Side-chain changes in an antibody Fv directed at excisionase

The target was excisionase: MQKYDSKSRRLSIGEASQRLGVHPDTLRRWETAGRISSTRTLGNQRRYEEIDIDALADGYSPDKGSDQ

The starting binder was an antibody Fv: VH: QVQLVESGGGVVRPGRSLRLSCAASGTDFRYFFMNWVRQAPGKGLEWVAYIVGAVEKKYYRDSVKGRFTISRDDSKNTLYLQMNSLRTEDTAVYYCARLRFKVISPTTLLIALDVWGLGTTVTVSS VL: DIVMTQSPLSLSVTPGEPASISCRSSQSLVDDFGNNELDWYLQKPGHSPQLLIYLASNRESGVPDRFSGSGSGTEYTLKISRVEAEDVGVYYCMQNLKIPITFGQGTKLEIK

Residues are numbered sequentially along each chain, not by an antibody convention. All structures and outcomes were computed, and none was tested by experiment.

The site centred on a loop at target Gly34 to Ser38 and the neighbouring helices. Heavy-chain CDR-H3 lay across target Leu20, Trp30, Arg35 and Leu56, while CDR-H1 and CDR-H2 reached target Ile51 and Asp52. Light-chain CDR-L1 met target Thr26 and Arg29. Each design was built from, and compared with, the best so far, called the reference.

The first design combined heavy-chain F101S in CDR-H3 with light-chain F33D in CDR-L1. The heavy-chain ring had rested on target Arg35 and Leu56, the light-chain ring on target Thr26 and Arg29. The prediction was that the pair weakened binding. No reliable pose emerged, so neither change could be singled out.

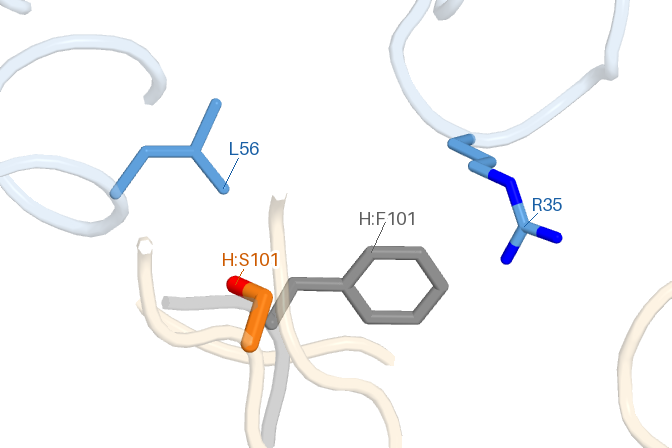
Heavy-chain F101S is overlaid on the reference pose near target Arg35 and Leu56, with the old side chain gray, the new orange and the target blue. Throughout, dashed lines are the polar contacts of just the one model drawn; the text follows the consensus of the predictions, so the two can differ.

The second design made heavy-chain I111Q in CDR-H3, where isoleucine had lain against target Arg35. Against the reference, it was predicted to bind about equally well. Glutamine kept that contact and added a hydrogen bond, but the pose shifted, parting heavy-chain Arg30 and Lys57 from target Tyr4 and Ser37. Gain and loss may have cancelled.

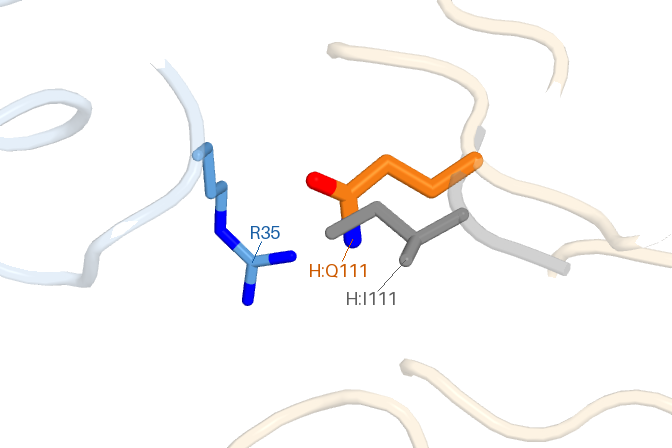
Heavy-chain I111Q is shown beside target Arg35.

Heavy-chain I111V shortened the same isoleucine beside target Arg35. What it did, in the model, was leave binding much as it was. Valine still reached the arginine, although the pose again shifted and the same contacts were lost elsewhere. The extra carbon of isoleucine seemed dispensable.

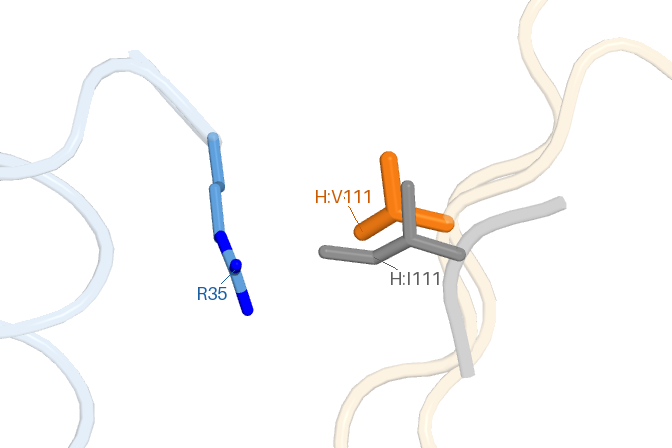
Heavy-chain I111V is shown beside target Arg35.

The fourth design paired light-chain F33R and L97Y. The phenylalanine had covered target Thr26 and Arg29, while the leucine, in CDR-L3, had only grazed target Ala33 and Arg35. The pair was expected to weaken binding, and its pose was uncertain. Repulsion between the new arginine and target Arg29 was plausible, but could not be separated from the effect of the tyrosine.

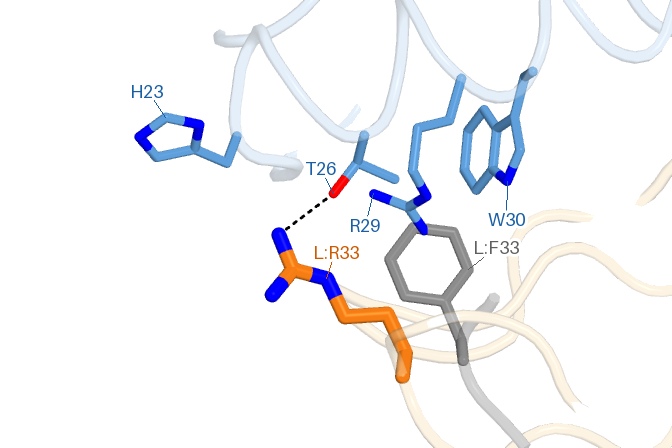
Light-chain F33R is shown with target His23, Thr26, Arg29 and Trp30.

Next came heavy-chain K57E in CDR-H2 with P106N in CDR-H3. The lysine had leaned on target Ser37, and the proline had brushed target Gly21, Val22, Thr26 and Tyr60. Against the reference, the result was a poorer predicted binder. With no dependable pose, it remained unclear whether the charge reversal or a looser loop was responsible.

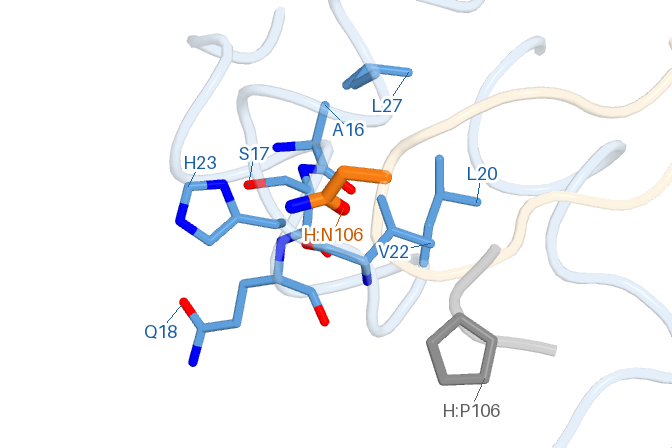
Heavy-chain P106N is overlaid on the reference pose near target Leu20, Val22 and His23.

The sixth design, still built on the starting Fv, made light-chain I101R at a CDR-L3 position with no steady target contact. Its computed effect was to boost binding, and it became the reference. The arginine made no steady contact either. The pose shifted and heavy-chain Arg30 left target Tyr4, but the contacts did not explain the gain.

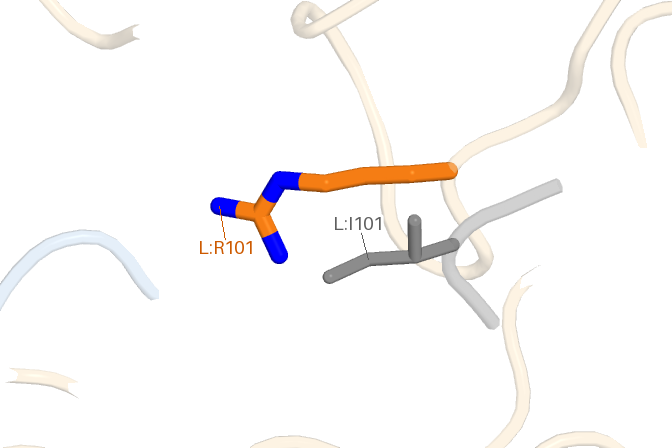
Light-chain I101R is shown with no target residue near enough to draw.

Heavy-chain Y50Q replaced a CDR-H2 tyrosine that, in this reference, lightly touched target Gly34 and Arg35. The prediction was that it weakened binding. Glutamine found no steady partner, the pose moved, and heavy-chain Val55 and Lys57 came away from target Ser37. The ring may have helped seat CDR-H2 against the target loop.

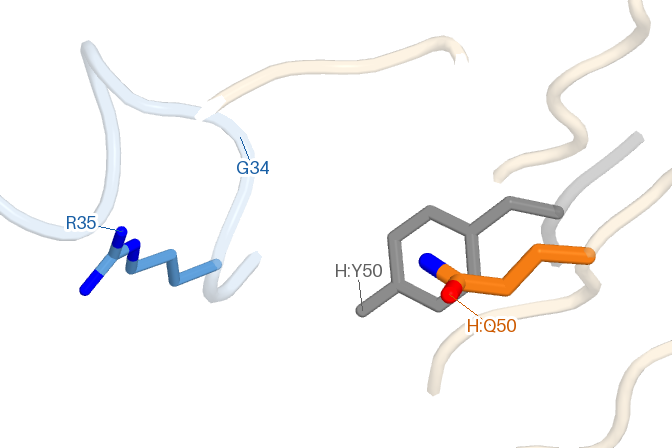
Heavy-chain Y50Q is shown with target Gly34 and Arg35.

Light-chain N96D altered a CDR-L3 residue whose backbone had hydrogen-bonded to target Arg35. Against the reference, predicted binding was essentially unchanged. The bond persisted, as suited an interaction made by the main chain, and the added negative charge apparently offered little.

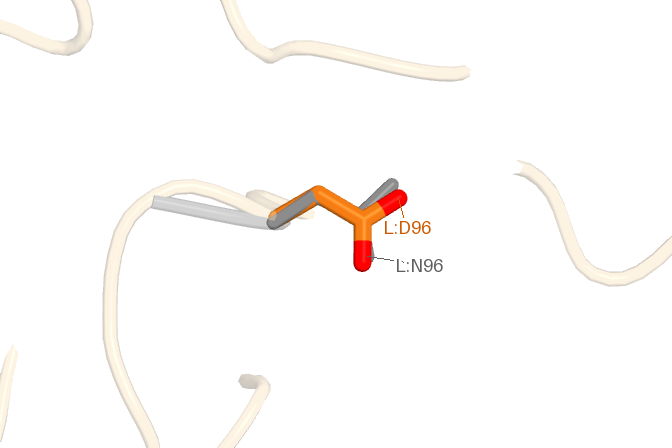
Light-chain N96D is shown with no target residue near enough to draw.

The ninth design joined heavy-chain F101H and S105G, both in CDR-H3. The phenylalanine had rested on target Arg35 and Leu56, and the serine had just reached target Val22. What the pair did was reduce predicted binding sharply, leaving no trustworthy pose. Histidine might have fitted poorly beside the arginine, or glycine might have slackened the loop, but neither was tried alone.

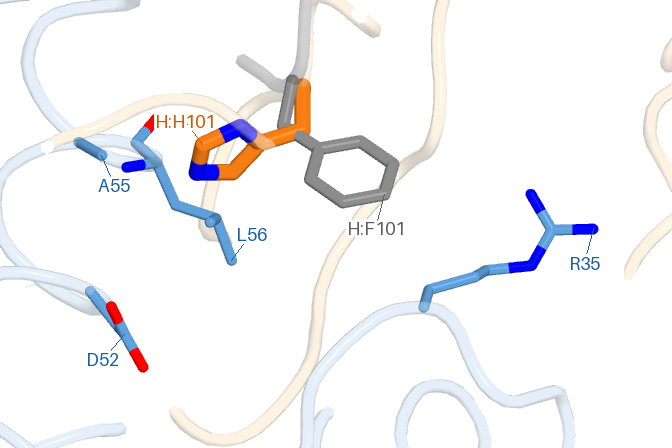
Heavy-chain F101H is overlaid on the reference pose near target Arg35, Asp52, Ala55 and Leu56.

Heavy-chain R98S removed an arginine at the base of CDR-H3 that had lain against target Tyr60. The change was expected to leave binding about the same. Serine only grazed target Pro62, while heavy-chain Tyr50 gained a hydrogen bond to the backbone of target Arg35, perhaps offsetting the lost packing.

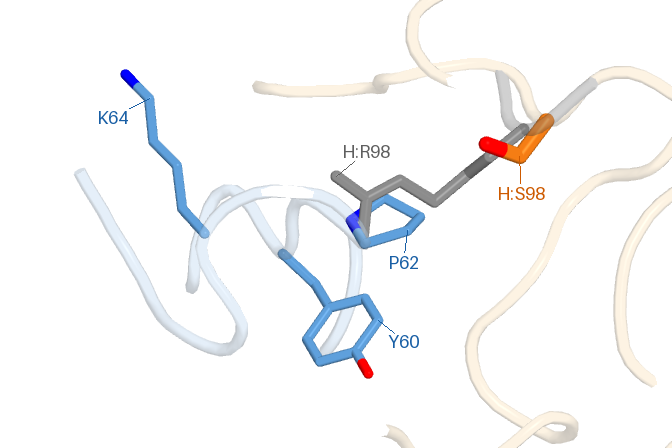
Heavy-chain R98S is shown with target Tyr60, Pro62 and Lys64.

The eleventh design made heavy-chain F101S alone, taking the ring away from target Arg35 and Leu56. Against the reference, it was predicted to be a better binder, and it was carried forward alongside light-chain I101R. Serine scarcely touched target Ala55 and Leu56, but light-chain Asp31 gained a salt bridge to target Arg35. A small side chain may have given that arginine room to reach a polar partner. This cast suspicion on light-chain F33D in the first design, although the two backgrounds differed.

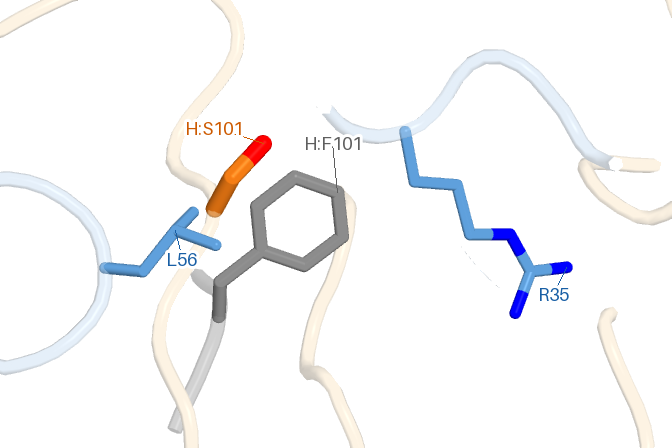
Heavy-chain F101S is shown with target Arg35 and Leu56.

Heavy-chain Y31R replaced a CDR-H1 tyrosine that had sat on target Ile51 and Ala55. Its modelled effect was to leave binding about as it was. Arginine kept those contacts, hydrogen-bonded to the backbone of target Asp54 and formed a salt bridge with target Asp58. However, heavy-chain Tyr50 lost its bond to target Gly34. That loss, or the cost of stripping water from charged groups, may have absorbed the gain.

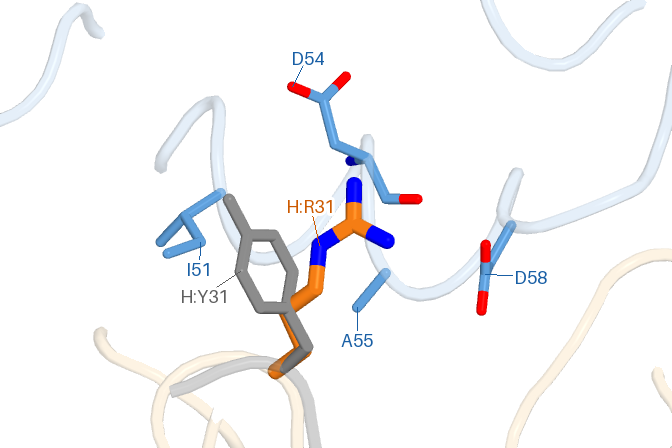
Heavy-chain Y31R is shown with target Ile51, Asp54, Ala55 and Asp58.

The thirteenth design repeated heavy-chain Y31R and added light-chain D32G, removing a CDR-L1 aspartate that had formed a salt bridge with target Arg29. The prediction was again that binding stayed about level. The new arginine made much the same contacts, while glycine hardly reached target Arg29. Comparison with the preceding design suggested that the lost bridge had contributed little. Neither change was kept.

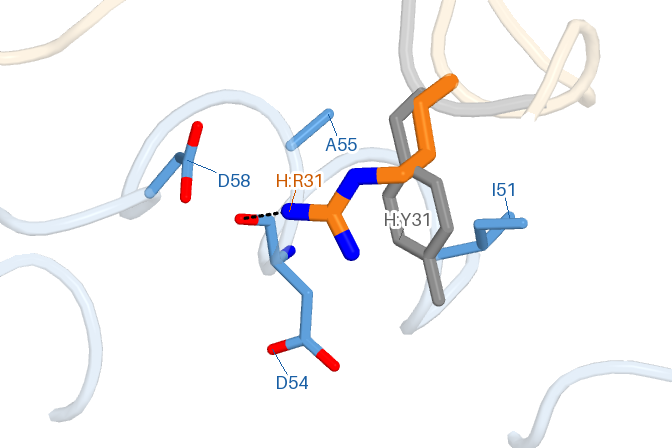
Heavy-chain Y31R in this design is shown with target Ile51, Asp54, Ala55 and Asp58.

Heavy-chain Y50G removed the tyrosine side chain, which in this reference had hydrogen-bonded to the backbone of target Gly34. Against the reference, it gave a far poorer predicted binder. Glycine held no steady contact, heavy-chain Phe33 and Leu109 lost target Leu56, and heavy-chain Val55 lost target Ser38. As with glutamine, the losses spread beyond the changed position, suggesting that the tyrosine braced the surrounding interface.

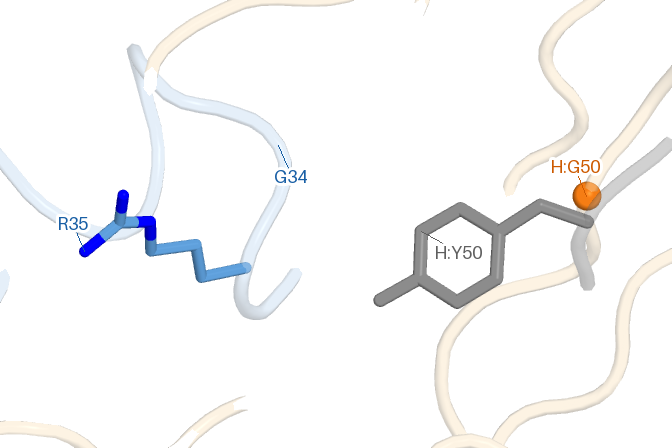
Heavy-chain Y50G is shown with target Gly34 and Arg35.

The fifteenth design combined heavy-chain I111Q with light-chain E37Y in CDR-L1. Both old residues had lain against target Arg35, the glutamate also forming a salt bridge with it. What the pair did was boost predicted binding, and it became the reference. Both new residues packed against that arginine, and glutamine hydrogen-bonded to its backbone and side chain. Meanwhile its salt bridges to light-chain Glu37 and Asp31 disappeared, and the like charge of light-chain Arg101 came close. Packing and hydrogen bonds apparently outweighed those costs. Heavy-chain I111Q alone had been neutral, but in an earlier background, so the credit stayed with the pair.

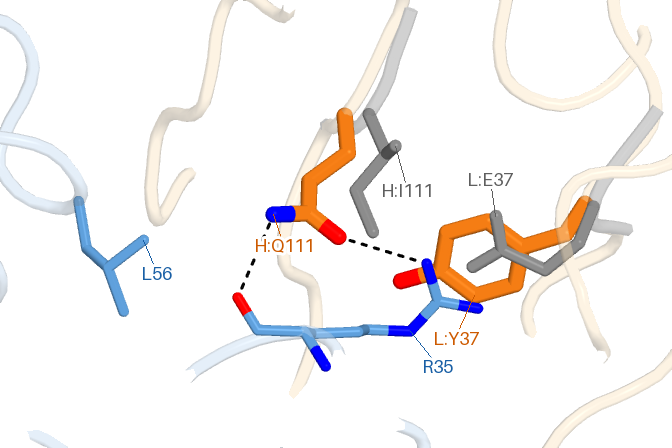
Heavy-chain I111Q and light-chain E37Y are shown with target Arg35 and Leu56.

Heavy-chain L109V shortened a CDR-H3 leucine that had spanned target Trp30, Arg35 and Leu56. The change was expected to weaken binding. Valine kept target Trp30 and Arg35 but missed Leu56, and heavy-chain Tyr31 lost contact with target Asp54. The longer reach of leucine was probably needed to cover this hydrophobic patch.

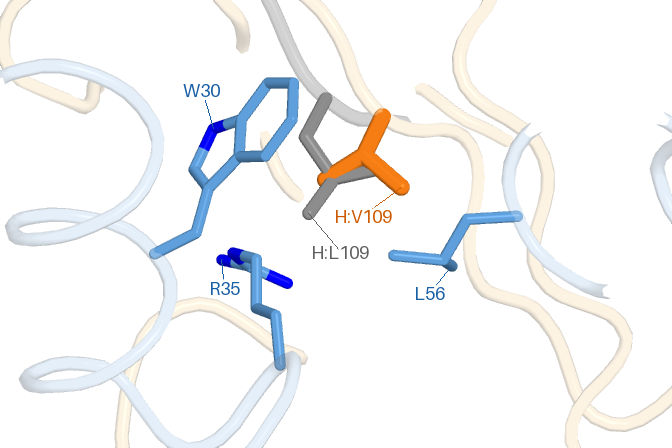
Heavy-chain L109V is shown with target Trp30, Arg35 and Leu56.

The best design overall was the fifteenth, carrying heavy-chain F101S and I111Q with light-chain E37Y and I101R. It was predicted to bind far better than the starting Fv, and its interface was modelled with confidence.

Its sequence was: VH: QVQLVESGGGVVRPGRSLRLSCAASGTDFRYFFMNWVRQAPGKGLEWVAYIVGAVEKKYYRDSVKGRFTISRDDSKNTLYLQMNSLRTEDTAVYYCARLRSKVISPTTLLQALDVWGLGTTVTVSS VL: DIVMTQSPLSLSVTPGEPASISCRSSQSLVDDFGNNYLDWYLQKPGHSPQLLIYLASNRESGVPDRFSGSGSGTEYTLKISRVEAEDVGVYYCMQNLKIPRTFGQGTKLEIK

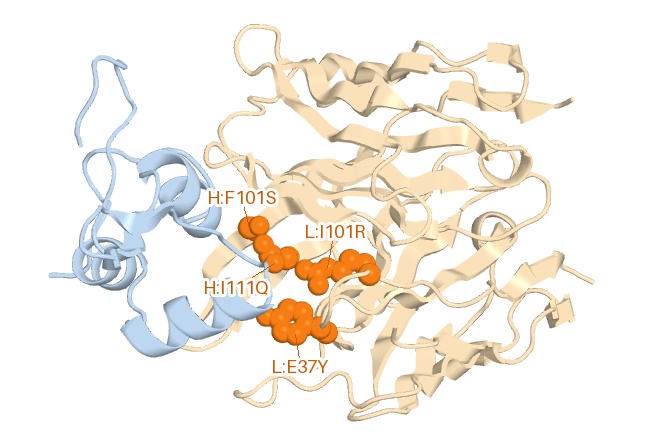
The whole final complex is shown with the target pale blue, the binder pale orange and side chains that differ from the start as orange spheres.

For this target, the predictions favored a hydrophobic CDR-H3 surface over target Leu20, Trp30 and Leu56, supplied by heavy-chain Val103 and Leu109, together with heavy-chain Tyr50 beside target Gly34. Around target Arg35 they favored a small serine at heavy-chain 101, and a hydrogen-bonding glutamine at heavy-chain 111 paired with an aromatic tyrosine at light-chain 37. Arginine at light-chain 101 was also preferred, for no evident structural reason. Salt bridges alone were a poor guide, since adding one to target Asp58 or removing one from target Arg29 made little computed difference. The predictions argued against replacing heavy-chain Tyr50 or shortening heavy-chain Leu109. More tentatively, because the changes came in pairs, they disfavored a charge in place of light-chain Phe33, charge reversal at heavy-chain Lys57, histidine at heavy-chain 101, and more flexible residues in place of heavy-chain Ser105 or Pro106.